# Reshaping a minibinder against an HPt domain

The starting design is a 66-residue minibinder that lays two helices against a mostly helical face of an HPt domain-containing protein from Pseudomonadota. All structures and outcomes here are computed predictions, not experimental results.

Target: MAEANPIVDWTVFQQTRAELGPGFVRILGYFQEDGEKSVAKIEDAMRRKDAAALVIPAHTLKSEARQFGAEPLGELAEEIEFVARRSIESRLFPDQLLPAVAKLRSLYQTTMELFEKEANPLAQRRPSGNRDASNQDFGRI

Starting binder: MSKEELRRAILRKLVALLREIEKILKKAVKDEDDDDDDEGDEEVEIIEEIVDRLIFQAMIMLWFIL

Predicted starting complex, target first:
């Protein structure tokens, strides 16, 4: 019945949509841009072994994800933030975060795909992997 | 009231205010005599983008404050 957290809590998503009003799609786009930057900063901080550089992008991603109902993404970002803060105190780089950061990109992409599908179901008719299924050129203009 | 409920209540008020300001600005650049003005349509889109960006920043700021 009740399973693991769904990738998106659609009740929360629709509540946020209602609160943001007619600009919702554009504002969701701003989140997608900002979230991509946050994921990239987290990946860069892990590559550079810089625990302090993890904190702000993880904190920001956590908050933005939860505002749109993406609880699993928010939980993963929260884990990264929490461990990063502890690692700063201990002065040990948190190699234990490698599995979490490895999952972060995939979960982020899945979450964004779900948001796009729900926000614009009729406009998003061409999945990237299925572009040539009918040999139809989008925008034959 | 929980912090989440407070954030949402404040966000609703901020969005309502910014949307009212948006309406005023859009009316100012789309005078009735200039309905065919393509420059006015471009200015309307710029206004909408600015207002929506401000709303997004307000969402972020509420998370830092509360």
């Amino acid at each position: 019945m009740a399973e693991a957290n769904p990738i998106v809590d659609w009740t929360v998503f629709q509540q946020t949509r209602a609160e943001l009003g007619p600009g919702f799609v554009r504002i969701l786009g701003y989140f997608q841009e900002d979230g991509e930057k946050s994921v990239a900063k987290i990946e860069d901080a892990m590559r550079r072994k810089d625990a302090a550089a993890l904190v702000i992008p993880a904190h920001t991603l956590k908050s933005e994800a939860r505002q749109f109902g993406a609880e699993p993404l928010g939980e993963l970002a929260e884990e990264i933030e929490f461990v990063a803060r502890r690692s700063i105190e201990s002065r040990l780089f948190p190699d234990q975060l490698l599995p979490a950061v490895a999952k972060l990109r995939s979960l982020y992409q899945t979450t964004m795909e779900l948001f796009e599908k729900e926000a614009n179901p009729l406009a998003q008719r061409r999945p990237s992997g299925n572009r040539d299924a009918s040999n139809q050129d989008f925008g034959r203009i | 009231m929980s912090k989440e409920e407070l954030r949402r209540a404040i966000l609703r008020k901020l969005v309502a205010l910014l949307r009212e300001i948006e309406k005023i600005l859009k009316k100012a650049v789309k005078d009735e005599d200039d309905d065919d003005d393509d420059e006015g349509d471009e200015e309307v889109e710029i206004i909408e983008e600015i207002v929506d960006r401000l709303i997004f920043q307000a969402m972020i700021m509420l998370w830092f404050i509360l």

The binder's first helix runs past target Glu19 and Leu20. Its second stretches from target Arg26, across the hydrophobic Ile27, Tyr30 and Phe31, to His59 and Ser63. Each variant makes replacements in the running best, initially this design.

## 1. R12N, V15H and M59S

Binder Arg12 forms a salt bridge with target Glu19, Val15 touches target Leu20, and Met59 nestles among target Leu20, Gln67 and Phe68. Replacing all three is expected to lower affinity.

The bridge disappears, His15 only grazes the target, and Ser59 meets target Phe31. No single replacement can be blamed, and none is kept.

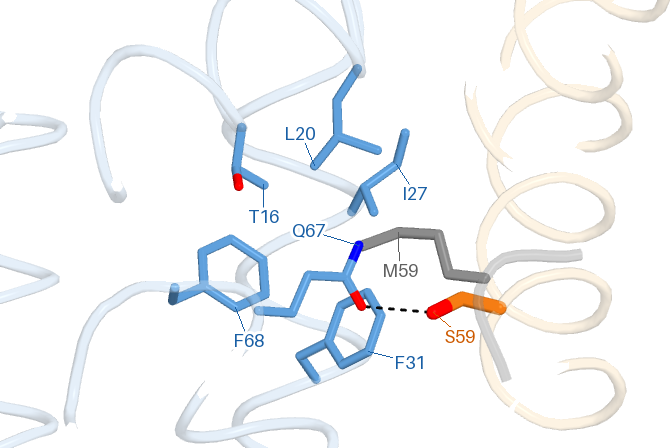
M59S near target Leu20, Phe31 and Phe68, with the old side chain gray, the new one orange and target residues blue. Only one of the repeated predictions is pictured each time, with dashes for its possible hydrogen bonds; the description keeps to bonds found in a majority of the models.

## 2. M59D

Binder Met59, beside target Leu20, Gln67 and Phe68, now changes alone. Once M59D is made, the predicted interaction is severely undermined.

No reliable binding position emerges. Burying a carboxylate among mostly oily neighbors is probably costly, and methionine stays.

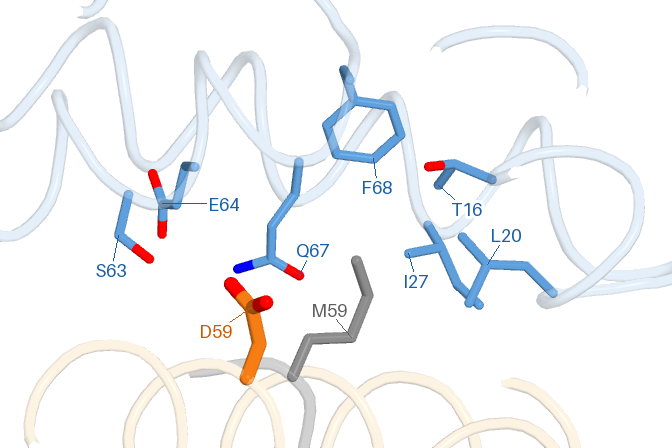
M59D laid onto the earlier pose, near target Leu20, Gln67 and Phe68.

## 3. D52A

Binder Asp52 lies against target Gly23, Arg26 and Ile27, pairing its charge with the arginine. The D52A variant looks, in prediction, like a far worse binder than the running best.

Ala52 touches only target Arg26, with no salt bridge, and binder Glu49 loses its contacts too. The aspartate, which is retained, may anchor this stretch of helix.

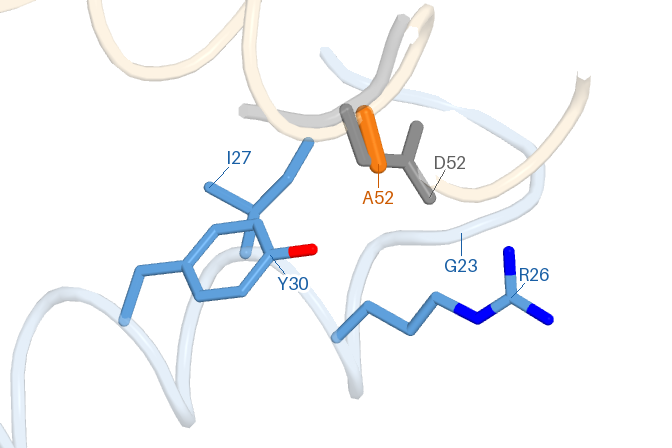
D52A beside target Gly23, Arg26 and Ile27.

## 4. M59K

Lysine replaces binder Met59 next to target Leu20, Gln67 and Phe68. Seemingly, this variant's predicted affinity is far lower than that of the running best.

Its placement is uncertain, and it is dropped. With both charges faring badly, the site appears to need a neutral side chain.

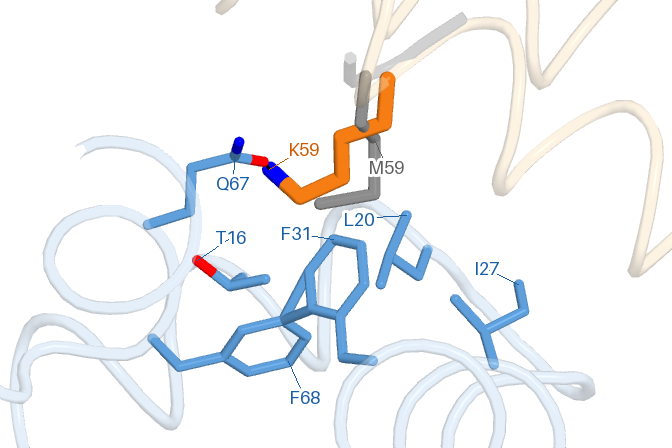
M59K with target Leu20, Gln67 and Phe68.

## 5. D52Y

Binder Asp52, the partner of target Arg26, becomes aromatic. With D52Y, modelled binding weakens, so aspartate remains.

Tyr52 rests on target Gly23 and Arg26 without a salt bridge, while binder Glu48 forms one to that arginine. This compensation may explain why tyrosine costs less than alanine.

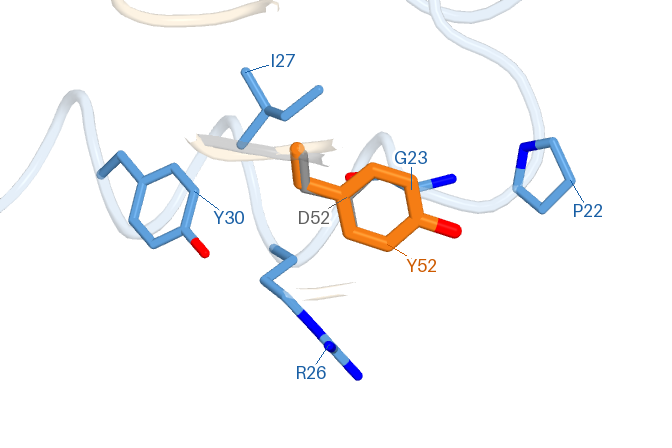
D52Y beside target Gly23, Arg26 and Tyr30.

## 6. R19Y

Binder Arg19 hydrogen-bonds to the backbone of target Leu20 and touches target Pro22. Compared with the running best, R19Y produces tighter predicted binding.

Tyr19 preserves both contacts and adds a hydrogen bond to the backbone of target Gly23. Its hydroxyl can both donate and accept, which plausibly suits this turn. R19Y is carried forward.

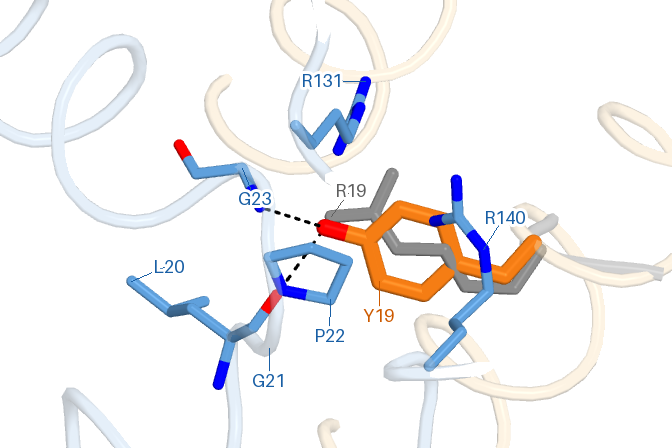
R19Y near target Leu20, Pro22 and Gly23, with the old binder laid onto the new pose.

## 7. F56L

Binder Phe56 sits among target Ile27, Tyr30, Phe31, Asp34 and Glu64. F56L is expected to lower affinity for the target.

Leu56 reaches all but Asp34, and binder Glu49 loses its hydrogen bond to target Tyr30. Leucine probably fills this aromatic site less well than a flat ring, so phenylalanine stays.

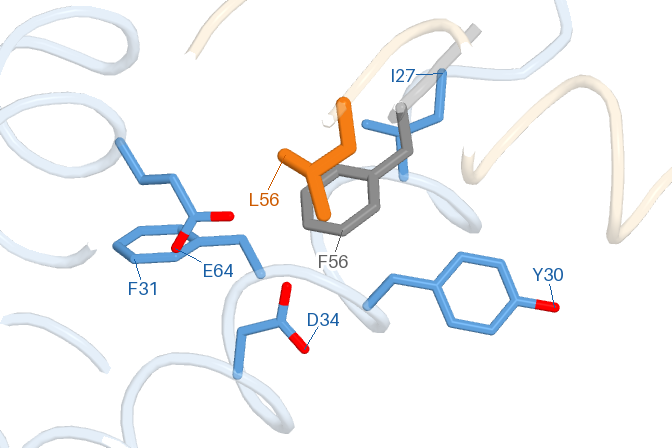
F56L among target Ile27, Tyr30, Phe31 and Asp34.

## 8. E49D

Binder Glu49 leans on target Arg26, and its backbone hydrogen-bonds to target Tyr30. Once E49D is made, the computed interaction is weakened.

Asp49 makes a hydrogen bond to the tyrosine but no longer touches the arginine. The charge is unchanged, so reach seems to matter. Glutamate is kept.

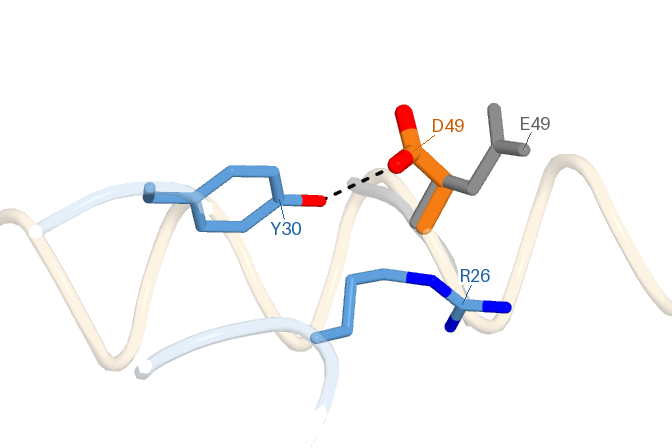
E49D with target Arg26 and Tyr30.

## 9. F56M

A flexible chain replaces the ring of binder Phe56, which spans target Ile27, Tyr30, Phe31, Asp34 and Glu64. The modelled F56M variant looks like a much worse binder than the running best.

Met56 loses both acidic neighbors. New salt bridges from binder Arg53 to target Glu33 and Asp34 do not rescue it, again suggesting that the ring's shape matters. The variant is discarded.

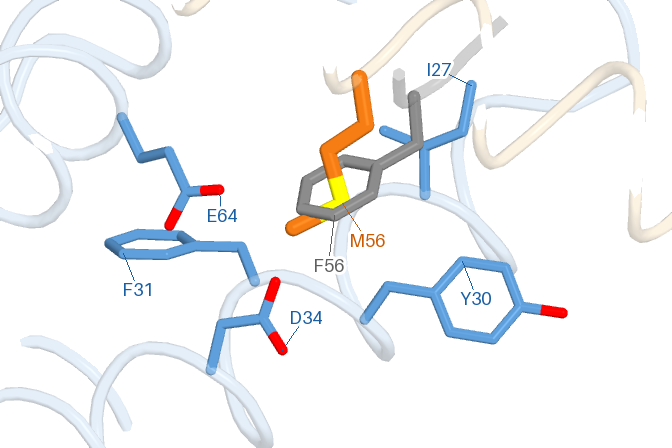
F56M among target Tyr30, Phe31, Asp34 and Glu64.

## 10. R12E

This replacement reverses the charge of binder Arg12, which pairs with target Glu19. Predicted affinity seems about the same as that of the running best.

Glu12 makes no lasting target contact. The original bridge may be worth little, as is common where water competes for charges. The running best keeps arginine.

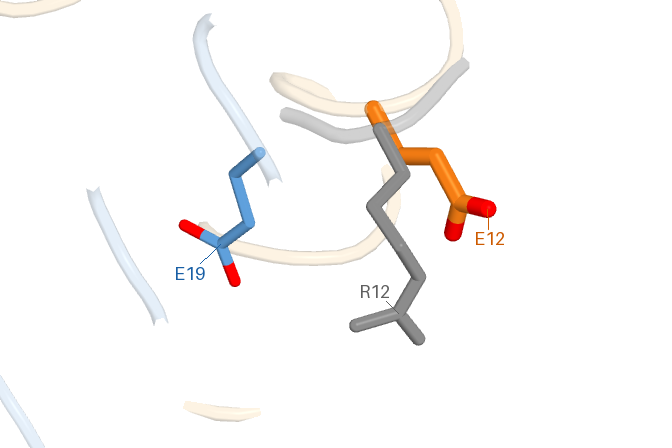
R12E opposite target Glu19.

## 11. M59A

Binder Met59, still against target Leu20, Gln67 and Phe68, shrinks to alanine. With M59A, predicted binding improves.

The binder shifts: its Ala59 and Ile60 meet target Phe31, and the backbones of its Trp63 and Phe64 hydrogen-bond to target Ser63 and His59, respectively. A small, neutral residue may let the helix settle better, despite some contacts lost elsewhere. M59A joins the running best.

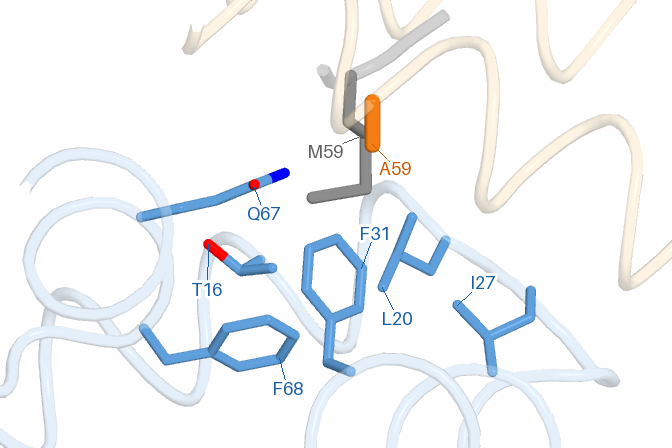
M59A near target Leu20, Phe31 and Gln67.

## 12. W63Q

Binder Trp63 touches target Ser63 and Gln67, its backbone bonding to the serine. Compared with the running best, W63Q produces looser predicted binding.

Gln63 still touches target Ser63, but both recently gained backbone hydrogen bonds vanish. In this setting, tryptophan may help seat the helix end. The variant is set aside.

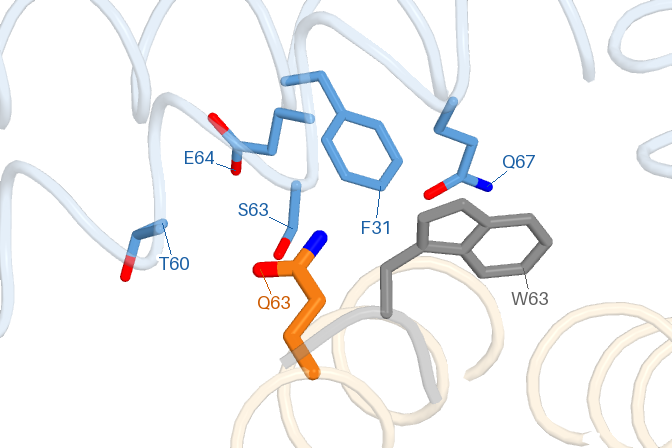
W63Q beside target Ser63 and Gln67.

## 13. R12L, D37Y and E49K

Binder Arg12 pairs with target Glu19, Asp37 lies in a binder loop without steady target contact, and binder Glu49 touches target Arg26. Together, these replacements are expected to lower affinity sharply.

There is no dependable pose to interpret. Lys49 might repel target Arg26, but its effect is not isolated. None is adopted.

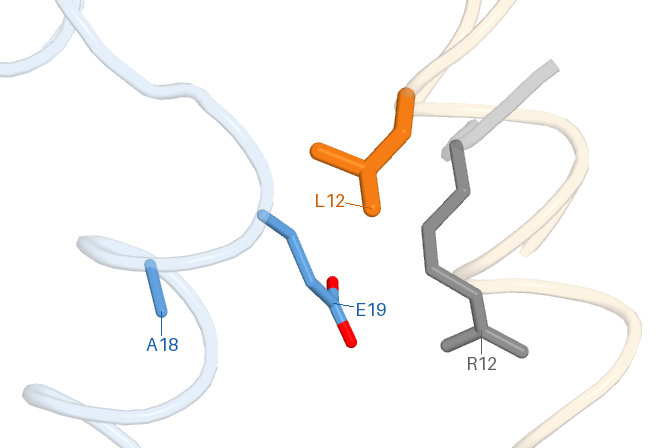
R12L near target Ala18 and Glu19.

## 14. Y19R, E45L and I55F

Binder Tyr19 grips the target's turn from Leu20 to Gly23, Glu45 now bridges to target Arg26, and Ile55 touches target Ile27. Once all three are replaced, the modelled interaction is greatly undermined.

The pose moves, losing the bridge and the hydrogen bond to target Gly23, while Phe55 also reaches target Leu20. Lost polar contacts and added bulk could both contribute. The running best stands.

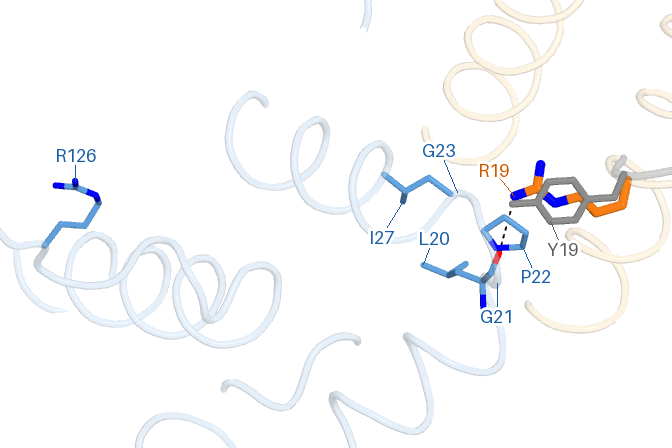
Y19R beside target Leu20, Pro22 and Gly23.

## 15. R8W

Binder Arg8 touches target Gln15, bridges to target Glu19, and hydrogen-bonds to target Thr16 and the Gln67 backbone. As computed, the R8W variant looks like a worse binder than the running best.

Trp8 lies against target Thr16 and Glu19 but makes none of those bonds. Bulk apparently cannot replace this polar network, and arginine stays.

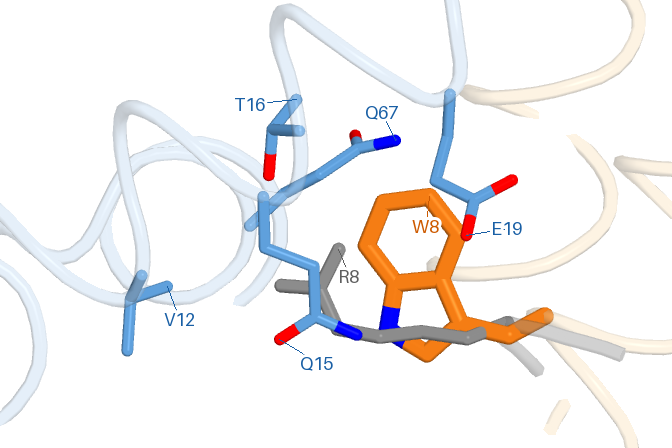
R8W among target Gln15, Thr16, Glu19 and Gln67.

## 16. R8M, E49D and R53M

Binder Arg8 holds its network around target Glu19, while binder Glu49 and Arg53 rest on target Arg26 and Tyr30, respectively. This variant's predicted affinity appears far lower than that of the running best.

No trustworthy pose is found, and the variant is dropped. E49D was unfavorable alone and methionine lacks arginine's polar groups, so several losses may be adding up.

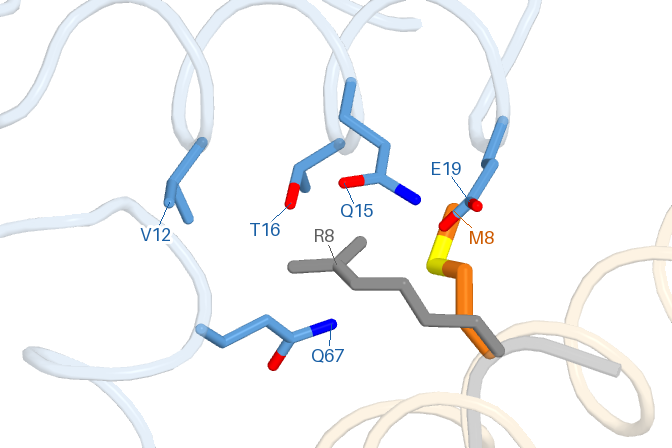
R8M laid onto the earlier pose, near target Thr16, Glu19 and Gln67.

## 17. E43V, W63Q and F64S

Binder Glu43 has no stable target contact, Trp63 touches target Ser63 and Gln67, and Phe64 meets target His59 through packing and a backbone hydrogen bond. With all three replaced, predicted binding improves.

Val43 stays off the interface, Gln63 touches target Ser63 and Arg66, and Ser64 hydrogen-bonds to target His59. Binder Arg7 also bonds to target Gln67. Because W63Q alone was unfavorable, its effect may depend on its companions, but none can take sole credit. All three are kept.

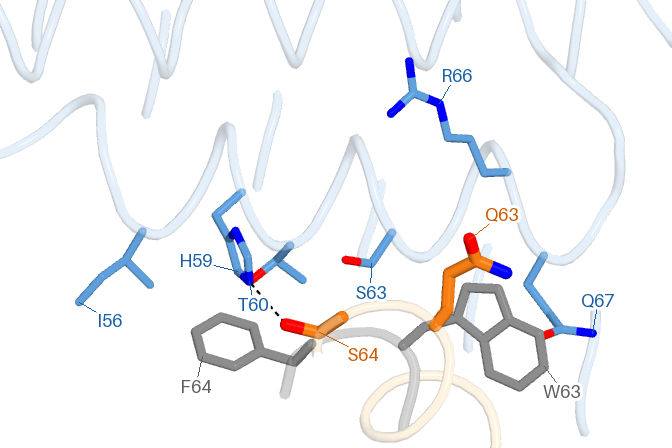
W63Q and F64S near target His59, Ser63, Arg66 and Gln67.

## The resulting design

Variant 17 is the overall best, carrying R19Y, E43V, M59A, W63Q and F64S. It is predicted to bind far better than the start, with a confidently modelled interface.

Final binder: MSKEELRRAILRKLVALLYEIEKILKKAVKDEDDDDDDEGDEVVEIIEEIVDRLIFQAAIMLQSIL

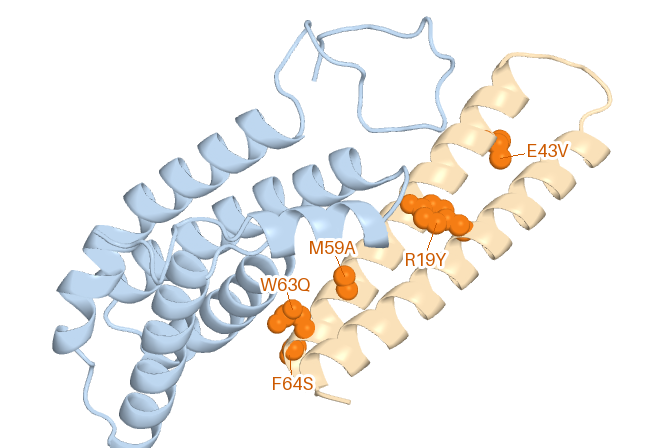
The final complex, with the target pale blue, the binder pale orange and side chains that differ from the start as orange spheres.

## What this target wants

On the binder's second helix, the predictions favor an aromatic Phe56 against target Ile27, Tyr30 and Phe31. Target Arg26 is best served by binder Asp52 for a salt bridge and binder Glu49 for reach. Binder position 59 does best with a small, nonpolar alanine. Polar Gln63 and Ser64 suit the binder's tip, though they are supported only together and alongside Val43.

On the first helix, the predictions favor Arg8 near target Glu19, and Tyr19 bonding to the target backbone at Leu20 and Gly23. Binder position 12 seems more forgiving.

They argue against a charge at binder position 59, an aliphatic residue at 56, removing the acid at 52, shortening it at 49, and trading the polar bonds of Arg8 for bulk.